What does the binder cover on its target? It lies over a mostly helical surface where greasy side chains sit beside charged ones, edged by a flexible start and a loop rich in charge. The target is a Sel1 repeat family protein from Morganella; the binder is a nanobody.

Target sequence: MQNIELLNIKAIQGETNAQFLLGTLYLTGRYGVKKDIEKGKYYLRIAAGKGDSDAKRFLALQYYNEKDYIEFLTLFYEYCRDIIEQSAE

Starting binder sequence: EVQLVESGGGLVQPGGSLRLSCAASGFTFRFYAIAWFRQAPGKEREFVAESIRPDATIYGASVVGRFTMSRDDSKNTVYLQMNSLRAEDTAVYYCAALRQGSPDEEPPYWGQGTLVTVSS

A model of the two together, with the target as the first chain:
Amino acid sequence: MQNIELLNIKAIQGETNAQFLLGTLYLTGRYGVKKDIEKGKYYLRIAAGKGDSDAKRFLALQYYNEKDYIEFLTLFYEYCRDIIEQSAE
Amino acid sequence: EVQLVESGGGLVQPGGSLRLSCAASGFTFRFYAIAWFRQAPGKEREFVAESIRPDATIYGASVVGRFTMSRDDSKNTVYLQMNSLRAEDTAVYYCAALRQGSPDEEPPYWGQGTLVTVSS
């Protein structure tokens, strides 16, 4: 799919929204993207490291599904802090 | 319960523009990805666009560069701005919703559709 190719280019260039979107597509395997959990996590970790709160939430859900509860709680705590800080502004 | 209501369809000439709307209710809009699909007579349903969140949207290859999807979480509404319309864009356009991060390929919730006809 041509849009996936452009998305890959933007993600390599460091666009956080592209990294988030590509990560979610690899986690779910939608729109012709072959499901690849490790690639999904890879891109979501990059986006989360840049402060993308939804990337933290998606990673947390994935770790919960894998029963990696320490990683889940760590990310979920960070997500909740982000939401509280965004609301306080 | 869950409702998705499309509007804005109609008859338009080639090269023209239309803006579709999809008003959603019955779920926490922020946690759902919203997508547009279309189905022309005698053809399989085709993915058009999906907005996971306001600044994270993906488009089908047949519409990229011509269609722009936008999302207004304050109004529980998504929009599809369709420019440079062609005869092959004639279809019933459906709004659909699925929980963000769901592994399901097919959305569980669908609107009734709105007809777009591109004809001279």

Numbering runs sequentially along each chain. On the target, Phe20, Leu21 and Phe58 form the greasy part, Asp52 and Asp54 bring negative charge, Arg30 and Arg57 bring positive charge, and Tyr31 lies next to Arg30. In the starting model, binder Arg53 reaches Asn17, Phe20 and both aspartates, while Glu50 pairs with Arg30.

How are effects judged? Structures and outcomes alike are computed, not measured: each effect comes from comparing how a structure prediction model scores the interfaces. A variant becomes the new template only if it is predicted to be better; otherwise the template stands.

## Variant 1: positions 33 and 98

If you tried p.Ala33Asp (CDR1) with p.Leu98Phe (CDR3) in the binder, what outcome for binding would you anticipate?

A predicted improvement, so both changes enter the template. Ala33 has no steady contact, whereas Asp33 forms a salt bridge with target Arg30. Residue 98 packs against Arg30 before and after, and the backbone of Gly101 gains a hydrogen bond to Asn65. A negative charge facing Arg30 probably helps, though the two changes are not separated.

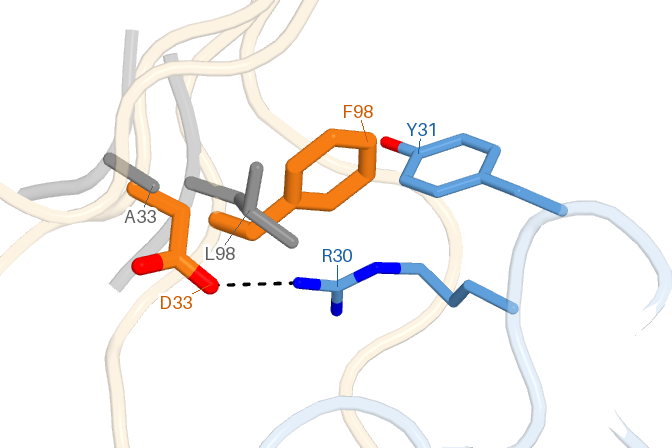
Close-up of p.Ala33Asp and p.Leu98Phe beside target Arg30 and Tyr31, with the old side chains gray, the new ones orange and the target's residues blue. Each close-up shows one of several predicted models, with close polar atoms joined by dashes; the text goes by what most predictions agree on, which may be fewer bonds.

## Variant 2: positions 56 and 101

Quick sanity check on p.Ala56Trp (CDR2) with p.Gly101Asn (CDR3): gain, loss, or wash?

Loss, and a large one by prediction. In the template, Ala56 rests on target Phe20 and the Gly101 backbone bonds to Asn65. The variant's pose is too uncertain to show what replaces them. Both new side chains are much larger, so crowding is a plausible reason.

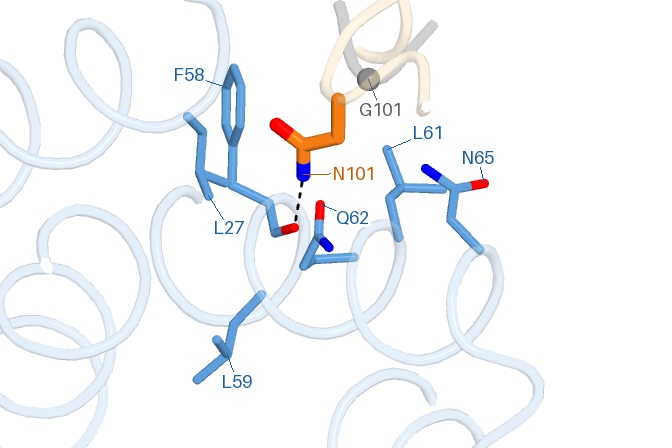
Close-up of p.Gly101Asn with target Phe58, Leu61 and Asn65.

## Variant 3: positions 30, 53 and 98

Label the p.Arg30Thr, p.Arg53Trp and p.Phe98Leu variant as gain, loss, or neutral with respect to binding.

A large loss is predicted. In CDR1, Arg30 pairs with target Asp54 and hydrogen-bonds to Tyr79. In CDR2, Arg53 pairs with Asp52 and Asp54, bonds to Asn17 and packs on Phe20. In CDR3, Phe98 lies on Arg30. No reliable pose emerges afterward. Removing two positive charges that face aspartates likely hurts, but the shares cannot be divided.

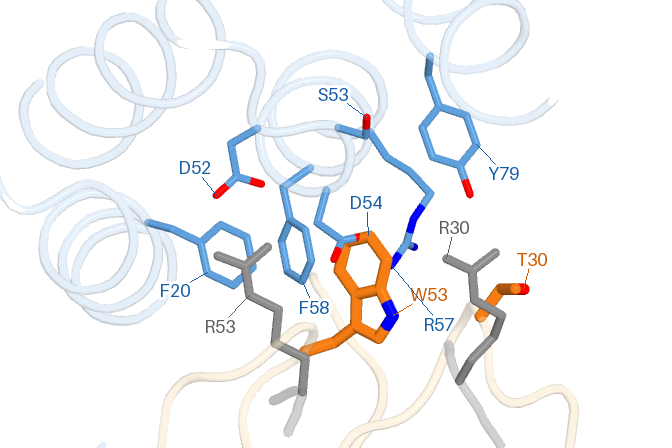
Close-up of p.Arg53Trp and p.Arg30Thr, the variant laid onto the earlier design's pose, with target Asp52, Asp54 and Tyr79.

## Variant 4: positions 35 and 57

If you tried p.Ala35Phe (CDR1) and p.Thr57Val (CDR2), what would you anticipate?

A steep decline, according to the model. Neither original residue does much: Ala35 grazes target Tyr31, and Thr57 grazes Leu21. The new complex is not placed with confidence. The added bulk of Phe35 is one possible cause, but the contacts themselves don't explain so large a drop.

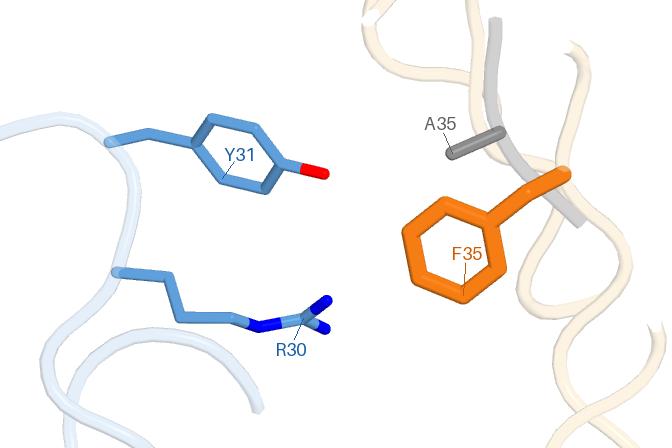
Close-up of p.Ala35Phe with target Arg30 and Tyr31.

## Variant 5: positions 55 and 59

Quick sanity check on p.Asp55Glu with p.Tyr59Asp, both in CDR2: gain, loss, or wash?

A wash, as predicted. Asp55 hydrogen-bonds to target Asn17, and Glu55 keeps a link there through its backbone. Tyr59 gives up its backbone hydrogen bond to Asn3, and Asp59 only skims Met1, Gln2 and Asn3. Position 55 keeps its negative charge, which may be why little shifts there.

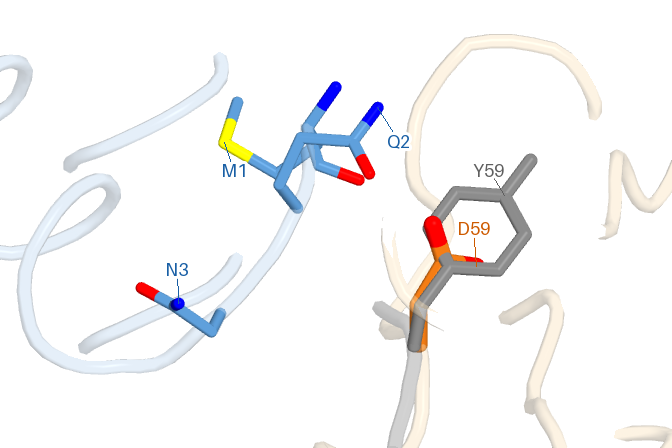
Close-up of p.Tyr59Asp with target Met1, Gln2 and Asn3.

## Variant 6: positions 31, 50 and 100

How would you label the p.Phe31Gln, p.Glu50Trp and p.Gln100Trp variant: gain, loss, or neutral?

Loss, predicted to be large. Phe31 (CDR1) packs on target Arg57. Glu50 (CDR2) pairs with Arg30 and both bonds to and packs on Tyr31. Gln100 (CDR3) bonds to Arg57 and lies on Phe58. The model finds no dependable replacement for these contacts. Trading polar side chains for bulky tryptophans may be costly, but three changes at once hide the main culprit.

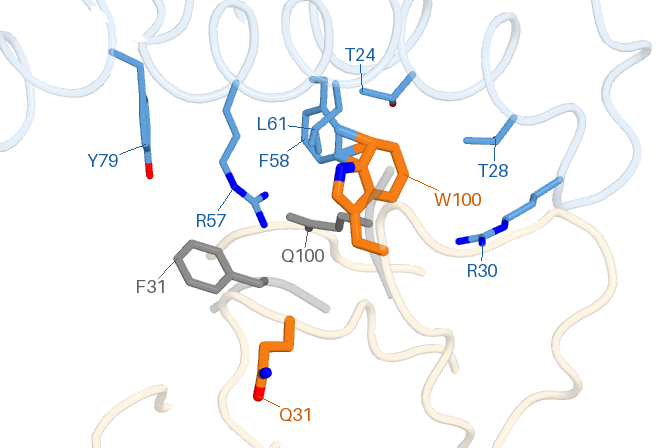
Close-up of p.Gln100Trp and p.Phe31Gln with target Arg57, Phe58 and Tyr79.

## Variant 7: positions 33 and 50

If p.Asp33Pro (CDR1) and p.Glu50Ile (CDR2) went in together, what outcome would you anticipate?

A large predicted decline. Asp33 and Glu50 both form salt bridges with target Arg30, and Glu50 also engages Tyr31. The variant's interface can't be read with confidence. Losing both negative charges near Arg30 is a likely reason, though not a proven one.

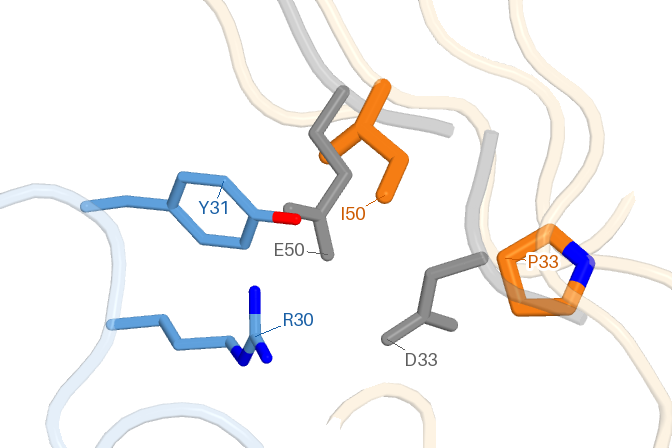
Close-up of p.Glu50Ile and p.Asp33Pro with target Arg30 and Tyr31.

## Variant 8: positions 31, 52 and 98

Quick sanity check on p.Phe31Trp, p.Ile52Tyr and p.Phe98Tyr: gain, loss, or wash?

Loss, by prediction. Trp31 leaves target Arg57 and merely brushes Tyr79. In CDR2, Tyr52 still covers Phe20, Leu21 and Thr24 but no longer Phe58. Tyr98 stays on Arg30. Gln100 now packs on Arg57, and the backbones of Ser102 and Asp104 bond to Arg30, but Ile58 loses Tyr31 and Gly101 loses Asn65. Larger, more polar Tyr52 may suit the greasy patch less well.

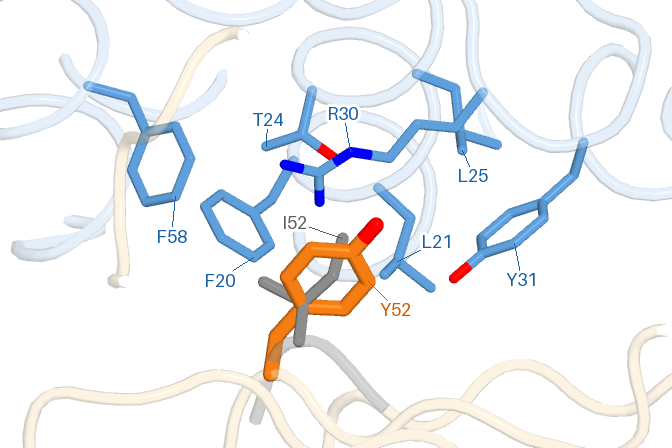
Close-up of p.Ile52Tyr with target Phe20, Leu21, Thr24 and Phe58.

## Variant 9: positions 33 and 53

Label the p.Asp33Gln and p.Arg53Phe variant as gain, loss, or neutral with respect to binding.

A large loss, on the model's reckoning. Asp33 holds target Arg30; Arg53 holds Asp52 and Asp54, bonds to Asn17 and covers Phe20. With both replaced, the pose is unreliable. Each change removes a charge facing its opposite, a probable but shared cause.

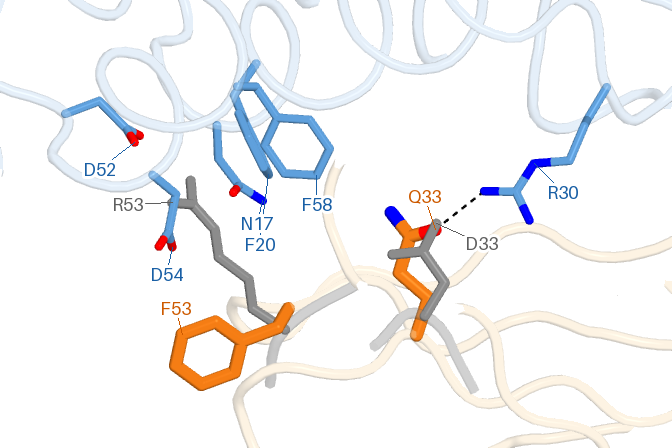
Close-up of p.Arg53Phe and p.Asp33Gln with target Asn17, Arg30, Asp52 and Asp54.

## Variant 10: positions 53 and 55

What would you anticipate from p.Arg53Thr with p.Asp55Lys in CDR2?

A severe decline is predicted. Arg53's salt bridges to target Asp52 and Asp54 are at stake, as is Asp55's hydrogen bond to Asn17, and no trustworthy pose shows them replaced. Thr53 is short and uncharged, so it can't pair with the aspartates. Lys55 may add to the harm.

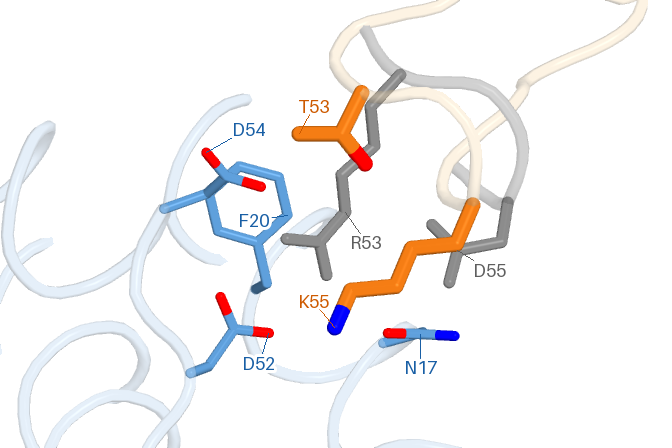
Close-up of p.Arg53Thr and p.Asp55Lys with target Asn17, Asp52 and Asp54.

## Variant 11: positions 52 and 58

Quick sanity check on p.Ile52Val with p.Ile58Val, both in CDR2: gain, loss, or wash?

Gain, predicted to be large, and both valines join the template. Val52 keeps target Phe20, Leu21 and Phe58 but drops Thr24. Val58 keeps Leu25 and trades Leu21 and Tyr31 for Asn3. Elsewhere, Phe37 reaches Tyr31, and Tyr59 shares a backbone-to-backbone hydrogen bond with Gln2. Slightly smaller greasy side chains may fit better here; which valine matters more is unknown.

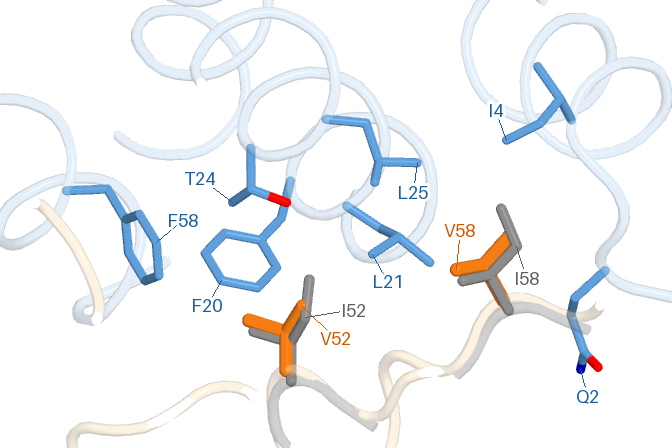
Close-up of p.Ile58Val and p.Ile52Val with target Phe20, Leu21, Leu25 and Phe58.

## Variant 12: positions 53 and 55

How would you label p.Arg53Leu with p.Asp55Thr: gain, loss, or neutral?

Loss, again a large one in the predictions. Arg53 links target Asn17, Asp52 and Asp54, and Asp55 also bonds to Asn17. The variant yields no firm pose. Leu53 could still be greasy beside Phe20, but it has no charge for the aspartates, a likely part of the problem.

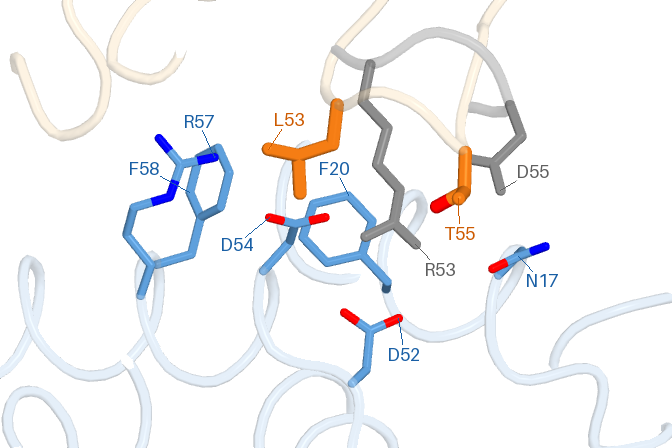
Close-up of p.Arg53Leu and p.Asp55Thr with target Asn17, Asp52 and Asp54.

## Variant 13: positions 33 and 98

If you tried p.Asp33Phe and p.Phe98Trp, what outcome for binding would you anticipate?

A decline, the model suggests. Phe33 packs on target Thr28, Arg30 and Phe58, touching more residues than Asp33 does, and Trp98 remains on Arg30. What disappears is Asp33's salt bridge with Arg30. Extra greasy contact apparently doesn't make up for that charge pairing, though Trp98 may contribute.

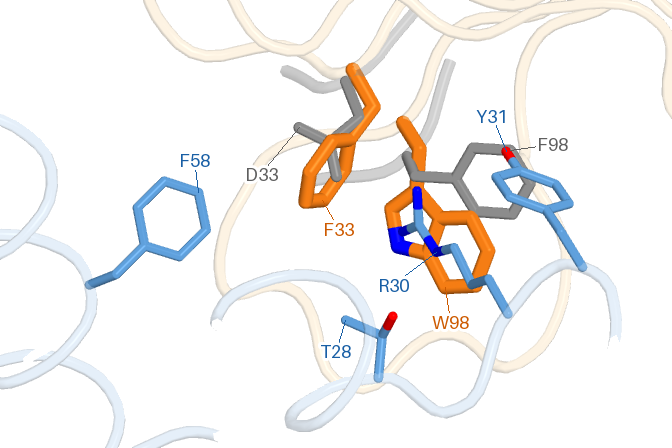
Close-up of p.Asp33Phe and p.Phe98Trp with target Thr28, Arg30 and Phe58.

## Variant 14: positions 30 and 58

Quick sanity check on p.Arg30Ser with p.Val58Ile: gain, loss, or wash?

Loss, as predicted. In the present template Arg30 only skims target Arg57, while Ser30 bonds to it through its backbone. Ile58 keeps Asn3 but swaps Leu25 for Ile4. Restoring the bulkier isoleucine may be unfavorable, but the contacts don't settle which change is responsible.

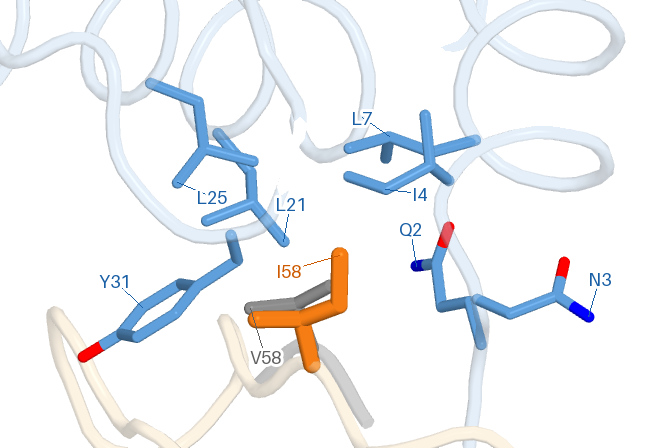
Close-up of p.Val58Ile with target Asn3, Ile4 and Leu25.

## Variant 15: positions 33 and 98

Label the p.Asp33Met and p.Phe98Leu variant as gain, loss, or neutral with respect to binding.

A loss is predicted. Met33 packs on target Arg30 but cannot form Asp33's salt bridge. Leu98 loses steady contact altogether, while Glu50 now packs on Arg30. The missing negative charge at 33 is a reasonable explanation, with the lost Phe98 contact as another candidate.

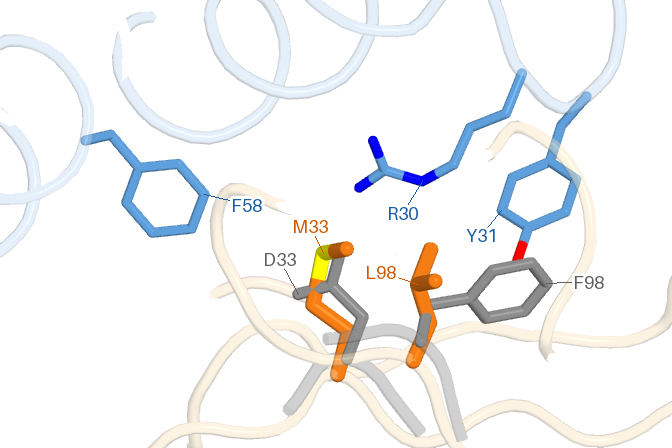
Close-up of p.Asp33Met and p.Phe98Leu with target Arg30, Tyr31 and Phe58.

## Variant 16: positions 53, 55 and 101

What would you anticipate from p.Arg53Met, p.Asp55Leu and p.Gly101Val together?

A large decline, according to the predictions. Arg53's contacts with target Asn17, Phe20, Asp52 and Asp54 are in play, along with Asp55's bond to Asn17 and the Gly101 backbone bond to Asn65. None can be traced in the uncertain new pose. Uncharged Met53 can't answer the aspartates, but the other two changes cloud the picture.

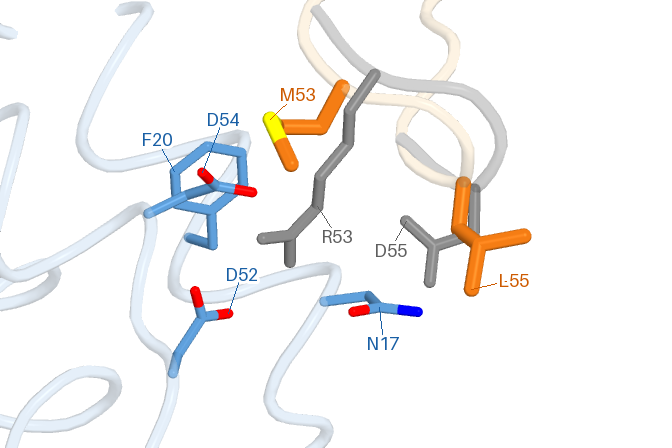
Close-up of p.Arg53Met and p.Asp55Leu, the variant laid onto the earlier design's pose, with target Asn17, Asp52 and Asp54.

## Variant 17: positions 31 and 33

Quick sanity check on p.Phe31Asp with p.Asp33Gly, both in CDR1: gain, loss, or wash?

Loss, and a large one as modelled. Asp31 hardly meets target Arg57, where Phe31 packed, and Gly33 touches nothing steadily, so the salt bridge to Arg30 is gone. Phe37 also leaves Tyr31, Val52 leaves Phe58 and Gly101 loses Asn65; Val58 gains Leu21. A negative charge at 31 evidently doesn't stand in for one at 33.

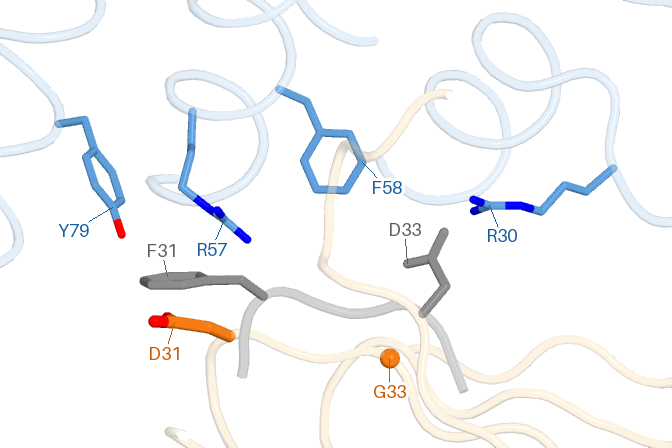
Close-up of p.Phe31Asp and p.Asp33Gly with target Arg30, Arg57 and Phe58.

## Variant 18: positions 50, 57 and 59

How would you label p.Glu50Met, p.Thr57Ile and p.Tyr59Leu, all in CDR2: gain, loss, or neutral?

Gain, by prediction, and all three enter the template. Met50 gives up the salt bridge to target Arg30 and the bond to Tyr31 but still packs on Tyr31. Ile57 stays peripheral. Leu59 packs on Met1 and keeps the backbone pairing with Gln2. Asp33 switches from Arg30 to Tyr31, which Phe98 also reaches. More greasy surface near Met1 and Tyr31 may help, but no single change can take the credit.

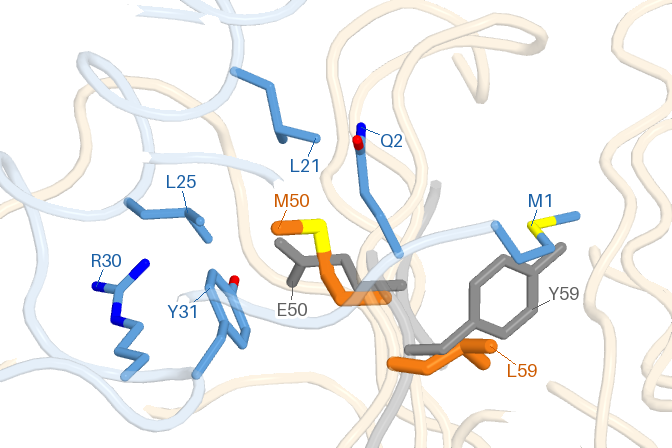
Close-up of p.Glu50Met and p.Tyr59Leu with target Met1, Gln2, Arg30 and Tyr31.

## Variant 19: positions 53 and 100

If you tried p.Arg53Tyr and p.Gln100Tyr, what outcome for binding would you anticipate?

A large predicted decline. Arg53 serves target Asn17, Phe20, Asp52 and Asp54; Gln100 bonds to Arg57 and packs on Phe58. The variant has no well-defined pose. Tyr53 lacks the positive charge that suits the aspartates, a likely factor alongside the change at 100.

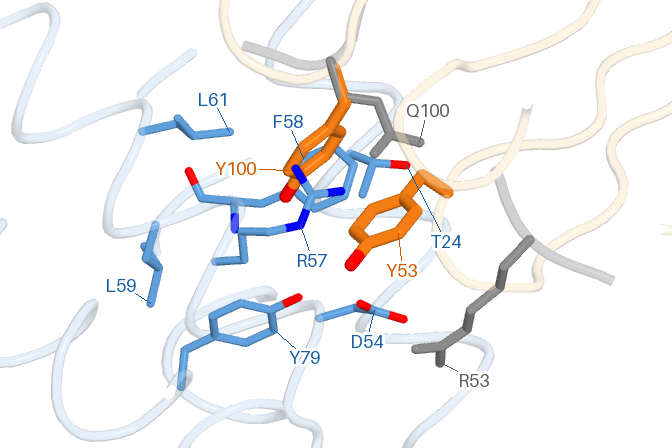
Close-up of p.Arg53Tyr and p.Gln100Tyr, the variant laid onto the earlier design's pose, with target Asp54, Arg57 and Phe58.

## The final design

Which design stands at the end? Variant 18, predicted to be far better than the start. It carries p.Ala33Asp, p.Glu50Met, p.Ile52Val, p.Thr57Ile, p.Ile58Val, p.Tyr59Leu and p.Leu98Phe.

Final binder sequence: EVQLVESGGGLVQPGGSLRLSCAASGFTFRFYDIAWFRQAPGKEREFVAMSVRPDAIVLGASVVGRFTMSRDDSKNTVYLQMNSLRAEDTAVYYCAAFRQGSPDEEPPYWGQGTLVTVSS

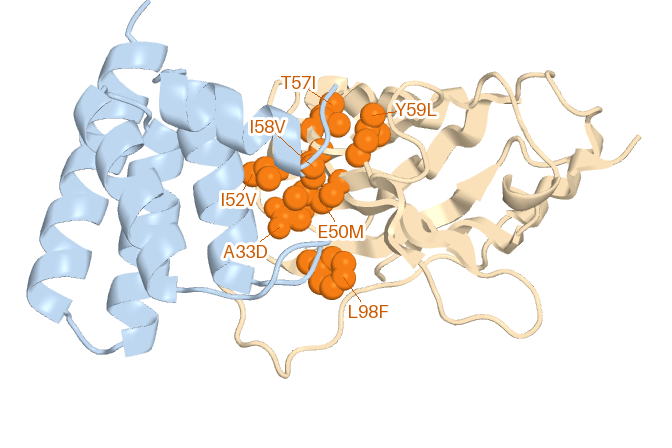
The whole final complex, with the target pale blue, the binder pale orange and the side chains that differ from the start shown as orange spheres.

## What this target wants

Which positions carry the interface? The predictions favor arginine at 53 most consistently: all six replacements, greasy, aromatic or polar, come out far worse, though always alongside other changes. Its positive charge suits target Asp52 and Asp54.

Where does negative charge belong? At 33, near Arg30 and Tyr31. Every replacement of Asp33 is predicted to be worse, again in company. At 55, glutamate appears tolerated; the other replacements came with the loss of Arg53, so they say little.

What suits the greasy patch? Modest side chains: valine at 52 and 58, against Phe20, Phe58 and Leu25. Position 50 accepts methionine in the final combination, but isoleucine and tryptophan appear in failing ones. Position 59 looks tolerant, with leucine in the best design.

What else is worth keeping? Phe31, Phe98 and Gln100, since no variant replacing them in these templates is predicted to improve. At 98, being aromatic isn't enough: tyrosine and tryptophan also sit in weaker variants.

What should be avoided? Above all, losing the charges at 53 and 33. More tentatively, avoid bulk at Ala35, Ala56 and Gly101, where larger side chains appear only in variants predicted to be far worse.